The starting design is a 63-residue minibinder that lays its strands, a helix and the connecting loops against a putative N-formylglutamate amidohydrolase from Alphaproteobacteria.

Target sequence: MNHLQRAIPHDPVLVLNPEGRSNVVVVCEHASRFIPPEFENLGLDDLVRQSHIAWDPGALGVAHGLAKCLDAKLIASNVSRLVVDCNRPPSARDAMPERGETMDVPGNMNLTAAQRDKRTSRYYDPFHASLGAAIAAIQDPIVVTVHSFTPIFHGTPRNVEIGILHDDDDRLANAMIQVAPSHTDLKVAINDPYGPKDGVTHTLKEHAIKVGHLNVMLEIGNDLIADAQSQDAMATCLAKWLSNALAILGVSEGVQC

Starting binder: MKVQLLSKEEGEYFLLVKDGDDAKLYKITKKAAQYFFDNYDDPSDGDLVVTLTKEEVEEVLNL

Predicted structure:
């Protein structure tokens, strides 16, 4: 958290560039590892709370750089996905997971309906309301979500470096794949390492697919965006890449980076 | 050397060590990961990468 943000330490939603003129809305649901003190760290040690189980390392920096390059609004969750995963329906058990892949989350064990409702109303609802308001202010909105993943596969570096993910609407994803060789030498793949079968497209469904807005979900190996310089470089690359993909679809979006 | 701590959800920890164009991934102990976190990681800055000497990397790898 930079010096200018100390006065708002508990806002559940981070809204950046709210006057952005782009048709793109940048979204980062797993932007923060913050666990409000009332949850007593969810019973997790500090090493686990700082790891990717709690958030998408580097993703907010890329999302922010992308929003600046496009002059786009950015909506991000300001709490750990372990408190509530805003990219899951609140009724889903894994919206407040009792267990990661193999590690228990003690502070999520045996949550009552009232406890789940309180987290939903405090964190999930404001996030989706802010995102909905940003989208409603735009005539032809384009929803772009930014995520990161741990780049380890069977003890070796991954086969995919940038995943272009989509659900039932593949228009923007296919356009991005088409122009990818002009923008990067990285290993790019559609619906890899994750896809719709993994339940990771909730935000796209709720805010874009249901109403026919262009959309895409981006997954970036977190080793590629490990510092501010690499985050800025990735954001610049993605902004130009998105702009060209949108141009194929007949949509003009300016890039100012 | 540019060094990043990586973790898998199963409690496995790794150091990704980059020296110029060379990159190596080392599986490390939780003790080594905790030492790295305590001494080199600065979560207030949000940077995931630190610059360490070869000697500092070897020290972490031997924990």
């Amino acid at each position: 958290m930079n010096h200018l943000q100390r006065a708002i330490p508990h806002d559940p939603v981070l809204v950046l560039n709210p006057e952005g003129r782009s048709n793109v809305v940048v979204v980062c649901e797993h932007a923060s590892r913050f666990i409000p003190p009332e949850f007593e760290n969810l019973g997790l040690d500090d090493l686990v709370r700082q790891s990717h189980i709690a958030w998408d390392p580097g993703a907010l920096g890329v999302a922010h750089g992308l929003a600046k390059c496009l002059d786009a609004k950015l909506i991000a969750s300001n709490v750990s996905r372990l408190v509530v995963d805003c990219n899951r329906p609140p009724s889903a058990r894994d919206a407040m997971p009792e267990r990661g892949e193999t590690m228990d989350v003690p502070g999520n064990m045996n949550l009552t309906a009232a406890q789940r409702d309180k987290r939903t109303s405090r964190y999930y609802d404001p996030f989706h309301a802010s995102l909905g308001a940003a989208i409603a202010a735009i005539q032809d909105p384009i929803v772009v979500t930014v995520h990161s993943f741990t780049p380890i596969f069977h003890g070796t570096p991954r086969n995919v470096e940038i995943g272009i993910l989509h659900d039932d609407d593949d228009r923007l994803a296919n356009a991005m794949i088409q122009v990818a060789p002009s923008h990067t030498d990285l290993k790019v793949a559609i619906n890899d390492p994750y896809g719709p079968k993994d339940g990771v497209t909730h935000t796209l469904k709720e805010h874009a697919i249901k109403v026919g807005h262009l959309n895409v979900m981006l997954e970036i190996g977190n080793d590629l965006i490990a510092d501010a310089q690499s985050q800025d470089a990735m954001a610049t690359c993605l902004a130009k890449w998105l702009s060209n993909a949108l141009a194929i679809l007949g949509v003009s979006e300016g890039v100012q980076c | 050397m540019k060094v990043q701590l990586l973790s898998k959800e199963e409690g496995e920890y790794f150091l990704l060590v980059k020296d110029g164009d060379d990159a190596k991934l080392y599986k490390i102990t939780k003790k080594a990961a905790q030492y790295f976190f305590d001494n080199y990681d600065d979560p207030s800055d949000g940077d995931l990468v630190v610059t360490l000497t070869k000697e500092e990397v070897e020290e972490v790898l031997n924990l």

The binder's strands gather L6, F14 and L25 around target I152. Its helix sets A33 and F37 against target L47, and its loop residue L48 rests on target W55, P57 and A226. All structures and outcomes here come from computation, and none reflects a measured affinity.

The first candidate is E9D/L48F. Binder E9 hydrogen-bonds to target H52 near the like-charged E101, while binder L48 supplements its packing with a backbone hydrogen bond to target A226. The result is a large predicted gain, and this becomes the current lead. F48 keeps the leucine's partners, and D9 gives up H52 while its backbone bonds to target T102. The aromatic ring may fill its site better, although either change could be responsible.

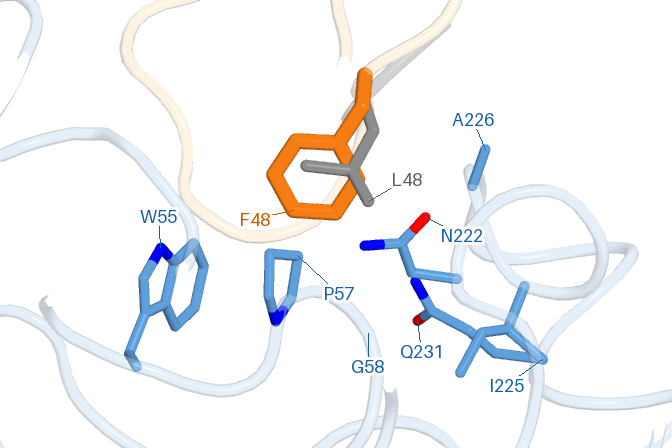
L48F beside target W55, P57 and A226, with the old side chain in gray, the new one in orange and target residues in blue. Throughout, dashed lines are the polar contacts of just the one model drawn; only those that persist from model to model count as bonds in the text.

Next comes L6S/F37R. Binder L6 lies against target P151 and I152, and binder F37 covers target D46, L47 and Q50. Predicted binding is sharply reduced. No reliable pose emerges, so the explanation is tentative: polar replacements probably weaken two separate hydrophobic patches at once.

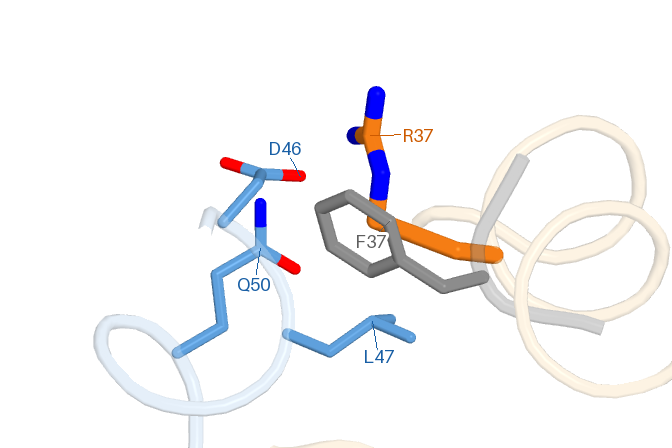
F37R with target D46, L47 and Q50.

Q34Y replaces a helix glutamine that hydrogen-bonds to target D46. This single change comes out far behind in the prediction, and the binder cannot be placed with confidence. A rigid, bulky tyrosine may be unable to fit here or to reproduce the amide's bond.

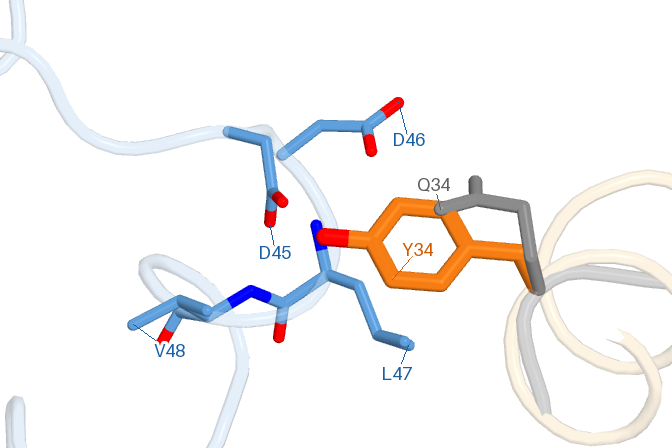
Q34Y laid onto the earlier design's pose, near target D46 and L47.

In E10Y/D45W, two loop acids become aromatic. Binder E10 only grazes target E101 and T102, whereas binder D45 forms a salt bridge with target R33 and leans on W55. The pair is predicted to be very damaging. Without a trustworthy pose, excess bulk at either site is a plausible but unconfirmed cause.

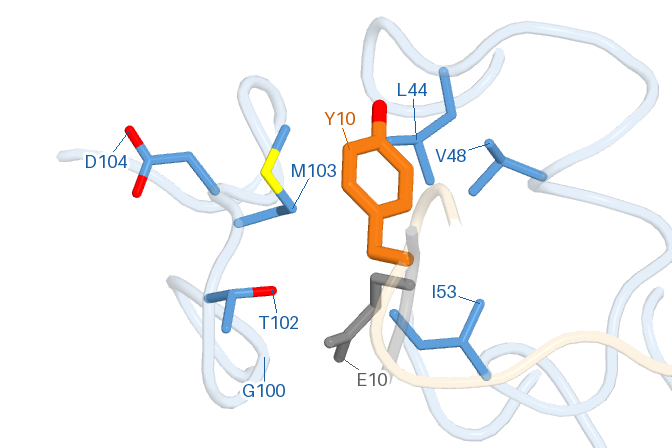
E10Y among target V48, I53, T102 and M103.

F48Q/V49N puts amides where binder F48 meets target W55, P57 and A226, and where binder V49 also touches A226. This candidate is predicted to bind far worse. Its placement is uncertain, but amides are costly to strip of water and would likely suit this nonpolar surface poorly.

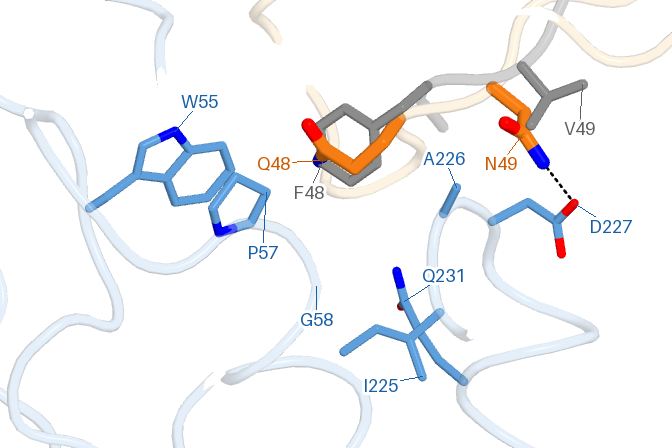
F48Q/V49N with target W55, P57 and A226.

E10L/L25F changes the lightly engaged binder E10 together with L25, which contacts target I152 and P157. Predicted binding is improved, and both changes join the current lead. L10 nestles against target V48, I53, G100 and M103, with a backbone bond to T102, while F25 extends its reach to target P151. Added nonpolar packing and the removal of an acid near target E101 could both contribute.

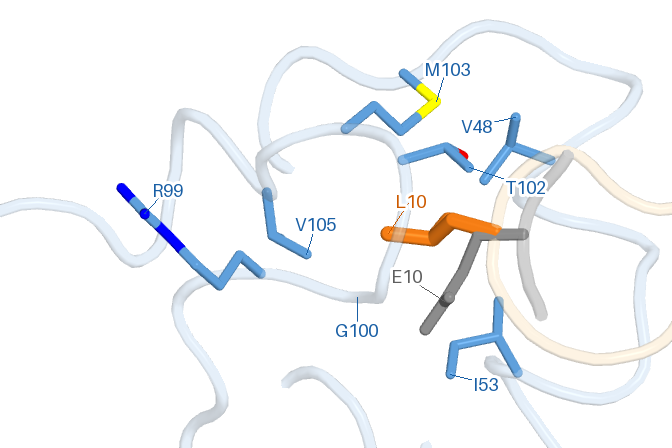
E10L beside target V48, I53, G100 and M103.

K8I/F48L replaces a lysine resting on target I152 and restores leucine where phenylalanine meets target W55, P57 and A226. A large predicted loss follows. I8 touches target T150 and I152, but L48 misses W55 in this model, and binder L10 loses much of its packing. This agrees with a preference for phenylalanine at 48, though K8I may share the blame.

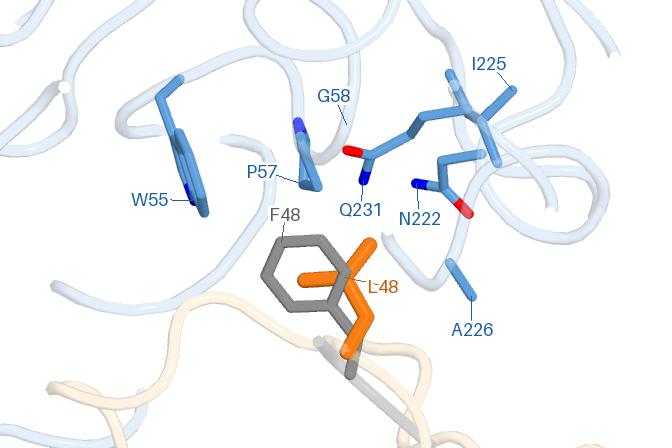
F48L with target W55, P57 and A226.

L10E/Q34M alters the leucine lying on target V48, I53, G100 and M103, and the glutamine that bonds to target D46 and touches L47. It comes out behind in the prediction. E10 sits near the negative charge of target E101, and M34 retains L47 but loses the D46 bond. Either repulsion or the missing bond could account for the loss.

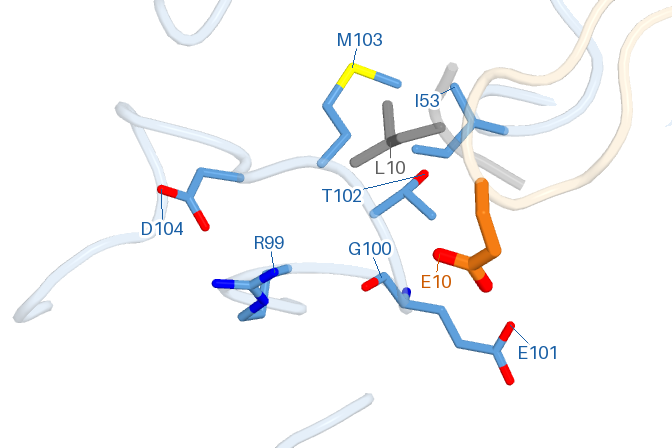
L10E near target E101, T102 and M103.

E12W replaces a binder glutamate that lies close to target E101. The candidate is predicted to bind worse. W12 does hydrogen-bond to E101, but binder S7 loses its packing on target S51, and binder K8 parts from target I152. A locally attractive swap may therefore be outweighed by disturbance to the neighboring strand.

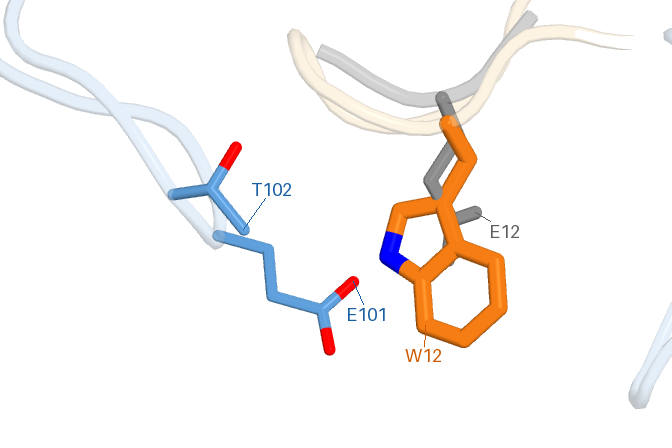
E12W with target E101 and T102.

K8D reverses the charge of the binder lysine on target I152. It comes out ahead in the prediction and is carried into the current lead. D8 keeps I152 and adds a hydrogen bond to the backbone of target G155, while binder L6 regains I152 and binder D9 meets target F153. The short carboxylate, a good acceptor for backbone NH groups, probably helps seat the binder against this target loop.

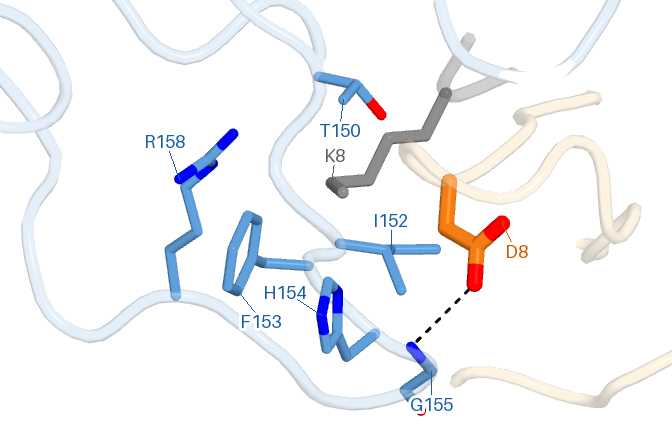
K8D beside target I152, F153, H154 and G155.

With S7M/D45E, the residues replaced are binder S7, hydrogen-bonded to target H52 and T150, and binder D45, which engages target R33 and W55. Predicted binding is essentially unchanged, so the current lead stays. M7 packs along target V48, S51, H52 and I53, while E45 touches R33 and W55 without the salt bridge. The effects may cancel, or both may be small.

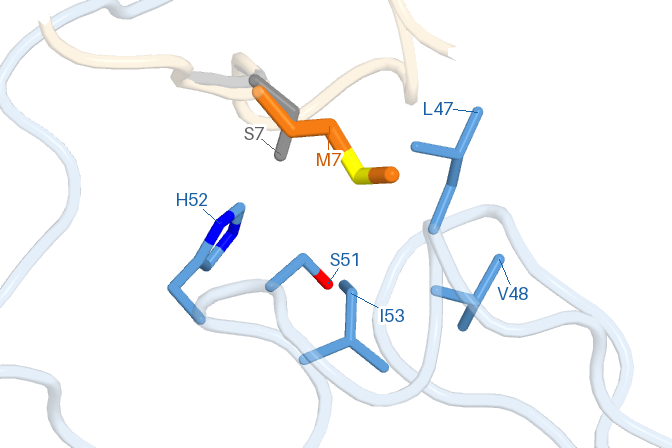
S7M with target V48, S51, H52 and I53.

L10N/A33V follows. In the current lead, binder L10 touches target H154 and bonds through its backbone to T102, and binder A33 faces target L47. The prediction shows a large loss. N10 hydrogen-bonds along target E101, T102 and M103, and V33 still meets L47, but the pose shifts and binder L6 and D8 leave target I152. The new bonds apparently fail to compensate, and either change could drive the shift.

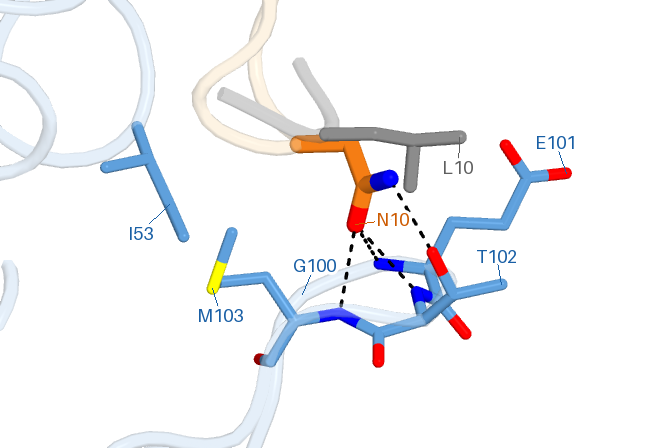
L10N near target E101, T102 and M103, with the old binder laid onto the new pose.

F25R/V49W exchanges the ring spanning target P151, I152 and P157, along with the valine on target A226. It falls far behind in the prediction. R25 retains only I152, and although W49 adds target D227, binder D45 loses target R33 and W55. Arginine is probably a poor cover for the prolines, and tryptophan may displace its own loop.

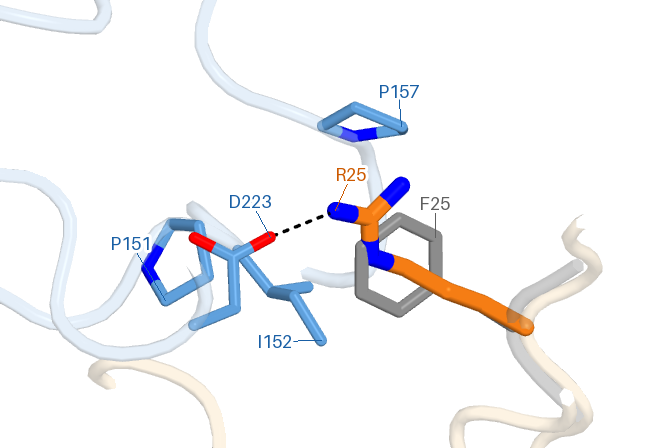
F25R with target P151, I152 and P157.

S7T/Y13R modifies the serine bonded to target H52 and T150 and the tyrosine lying on target L47. The pair is predicted to be tolerated, with no clear advantage, and is not kept. T7 bonds to both partners through its backbone, and R13 still contacts L47, suggesting that arginine's aliphatic stem can stand in for the ring.

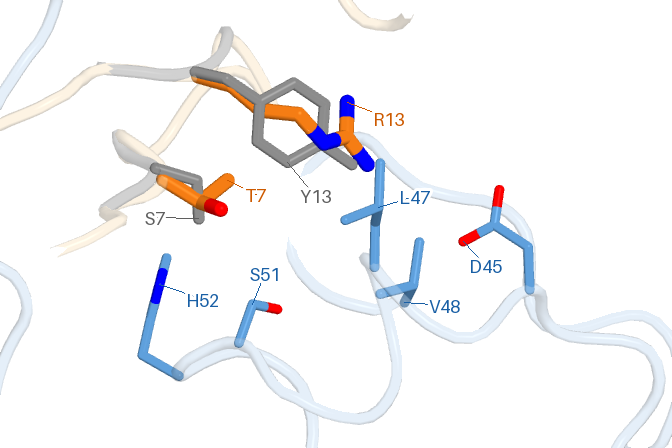
S7T/Y13R beside target L47, S51 and H52.

D9E/F48G lengthens the aspartate that touches target F153 and hydrogen-bonds to H154, and removes the ring over target W55, P57, G58 and A226. Predicted binding is greatly reduced. E9 turns to target E101 and a salt bridge with R158, while G48 merely brushes A226. Emptying the nonpolar site is a likely cause, but the lost bonds to target H154 and G155 may matter too.

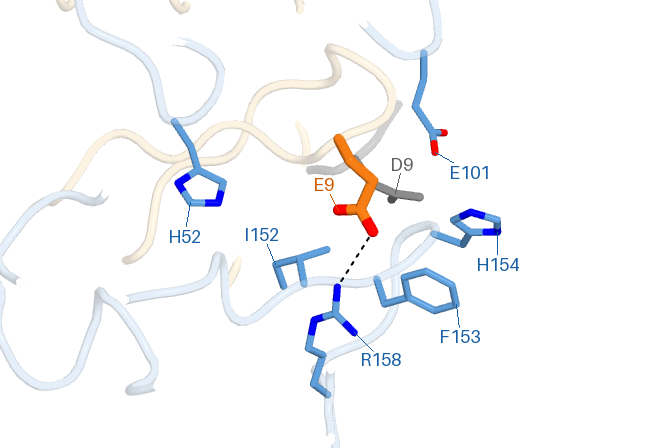
D9E among target E101, F153, H154 and R158.

L16R places a positive charge where binder L16 rests on target D223. The prediction is about level, leaving the current lead in place. R16 keeps the contact and adds a salt bridge to D223, whose benefit may be offset by the cost of desolvating the charges and ordering a flexible side chain.

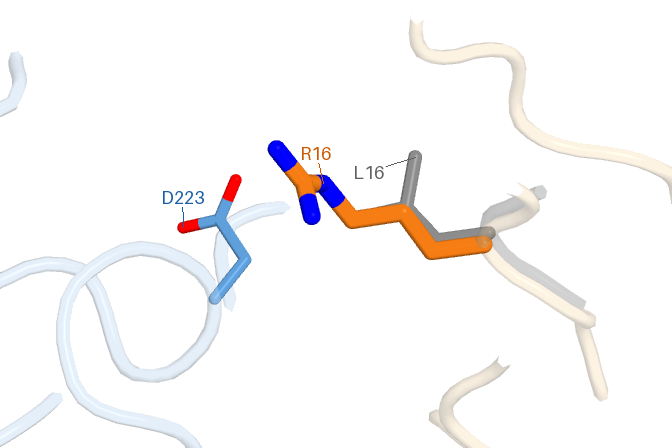
L16R with target D223.

The best design overall is K8D/E9D/E10L/L25F/L48F, which has a confidently modelled interface and is predicted to bind far better than the start.

Final binder: MKVQLLSDDLGEYFLLVKDGDDAKFYKITKKAAQYFFDNYDDPSDGDFVVTLTKEEVEEVLNL

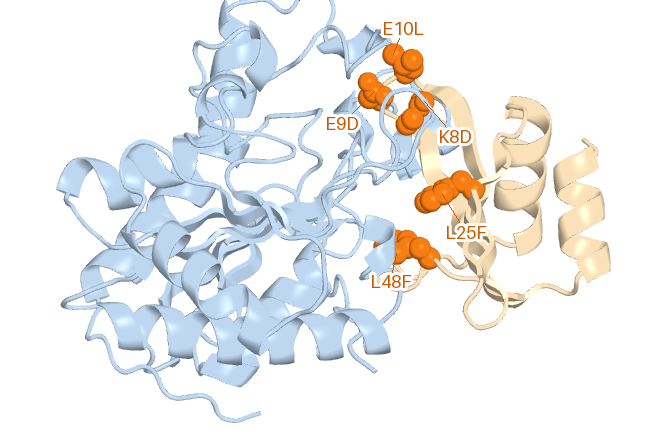
The whole final complex, with the target in pale blue, the binder in pale orange and side chains that differ from the start as orange spheres.

The predictions favor a binder that covers the target's nonpolar patches: phenylalanine at 48 against target W55, P57 and A226, with valine beside it at 49; leucine at 6 and phenylalanine at 25 around target P151 and I152; and alanine at 33 and phenylalanine at 37 on target L47. They also favor aspartates at binder 8 and 9 for hydrogen bonds to target G155 and H154, leucine at 10, and glutamine at 34 facing target D46. Among the gains, only K8D is isolated by a single change.

Binder positions 7, 13 and 16 appear more permissive. The predictions argue against making the hydrophobic anchors polar or tiny, and against the large aromatics tried at binder 10, 12, 34, 45 and 49, though most of these came paired with another change. An added hydrogen bond or salt bridge does not ensure a predicted gain, especially when packing on target I152 is lost along the way.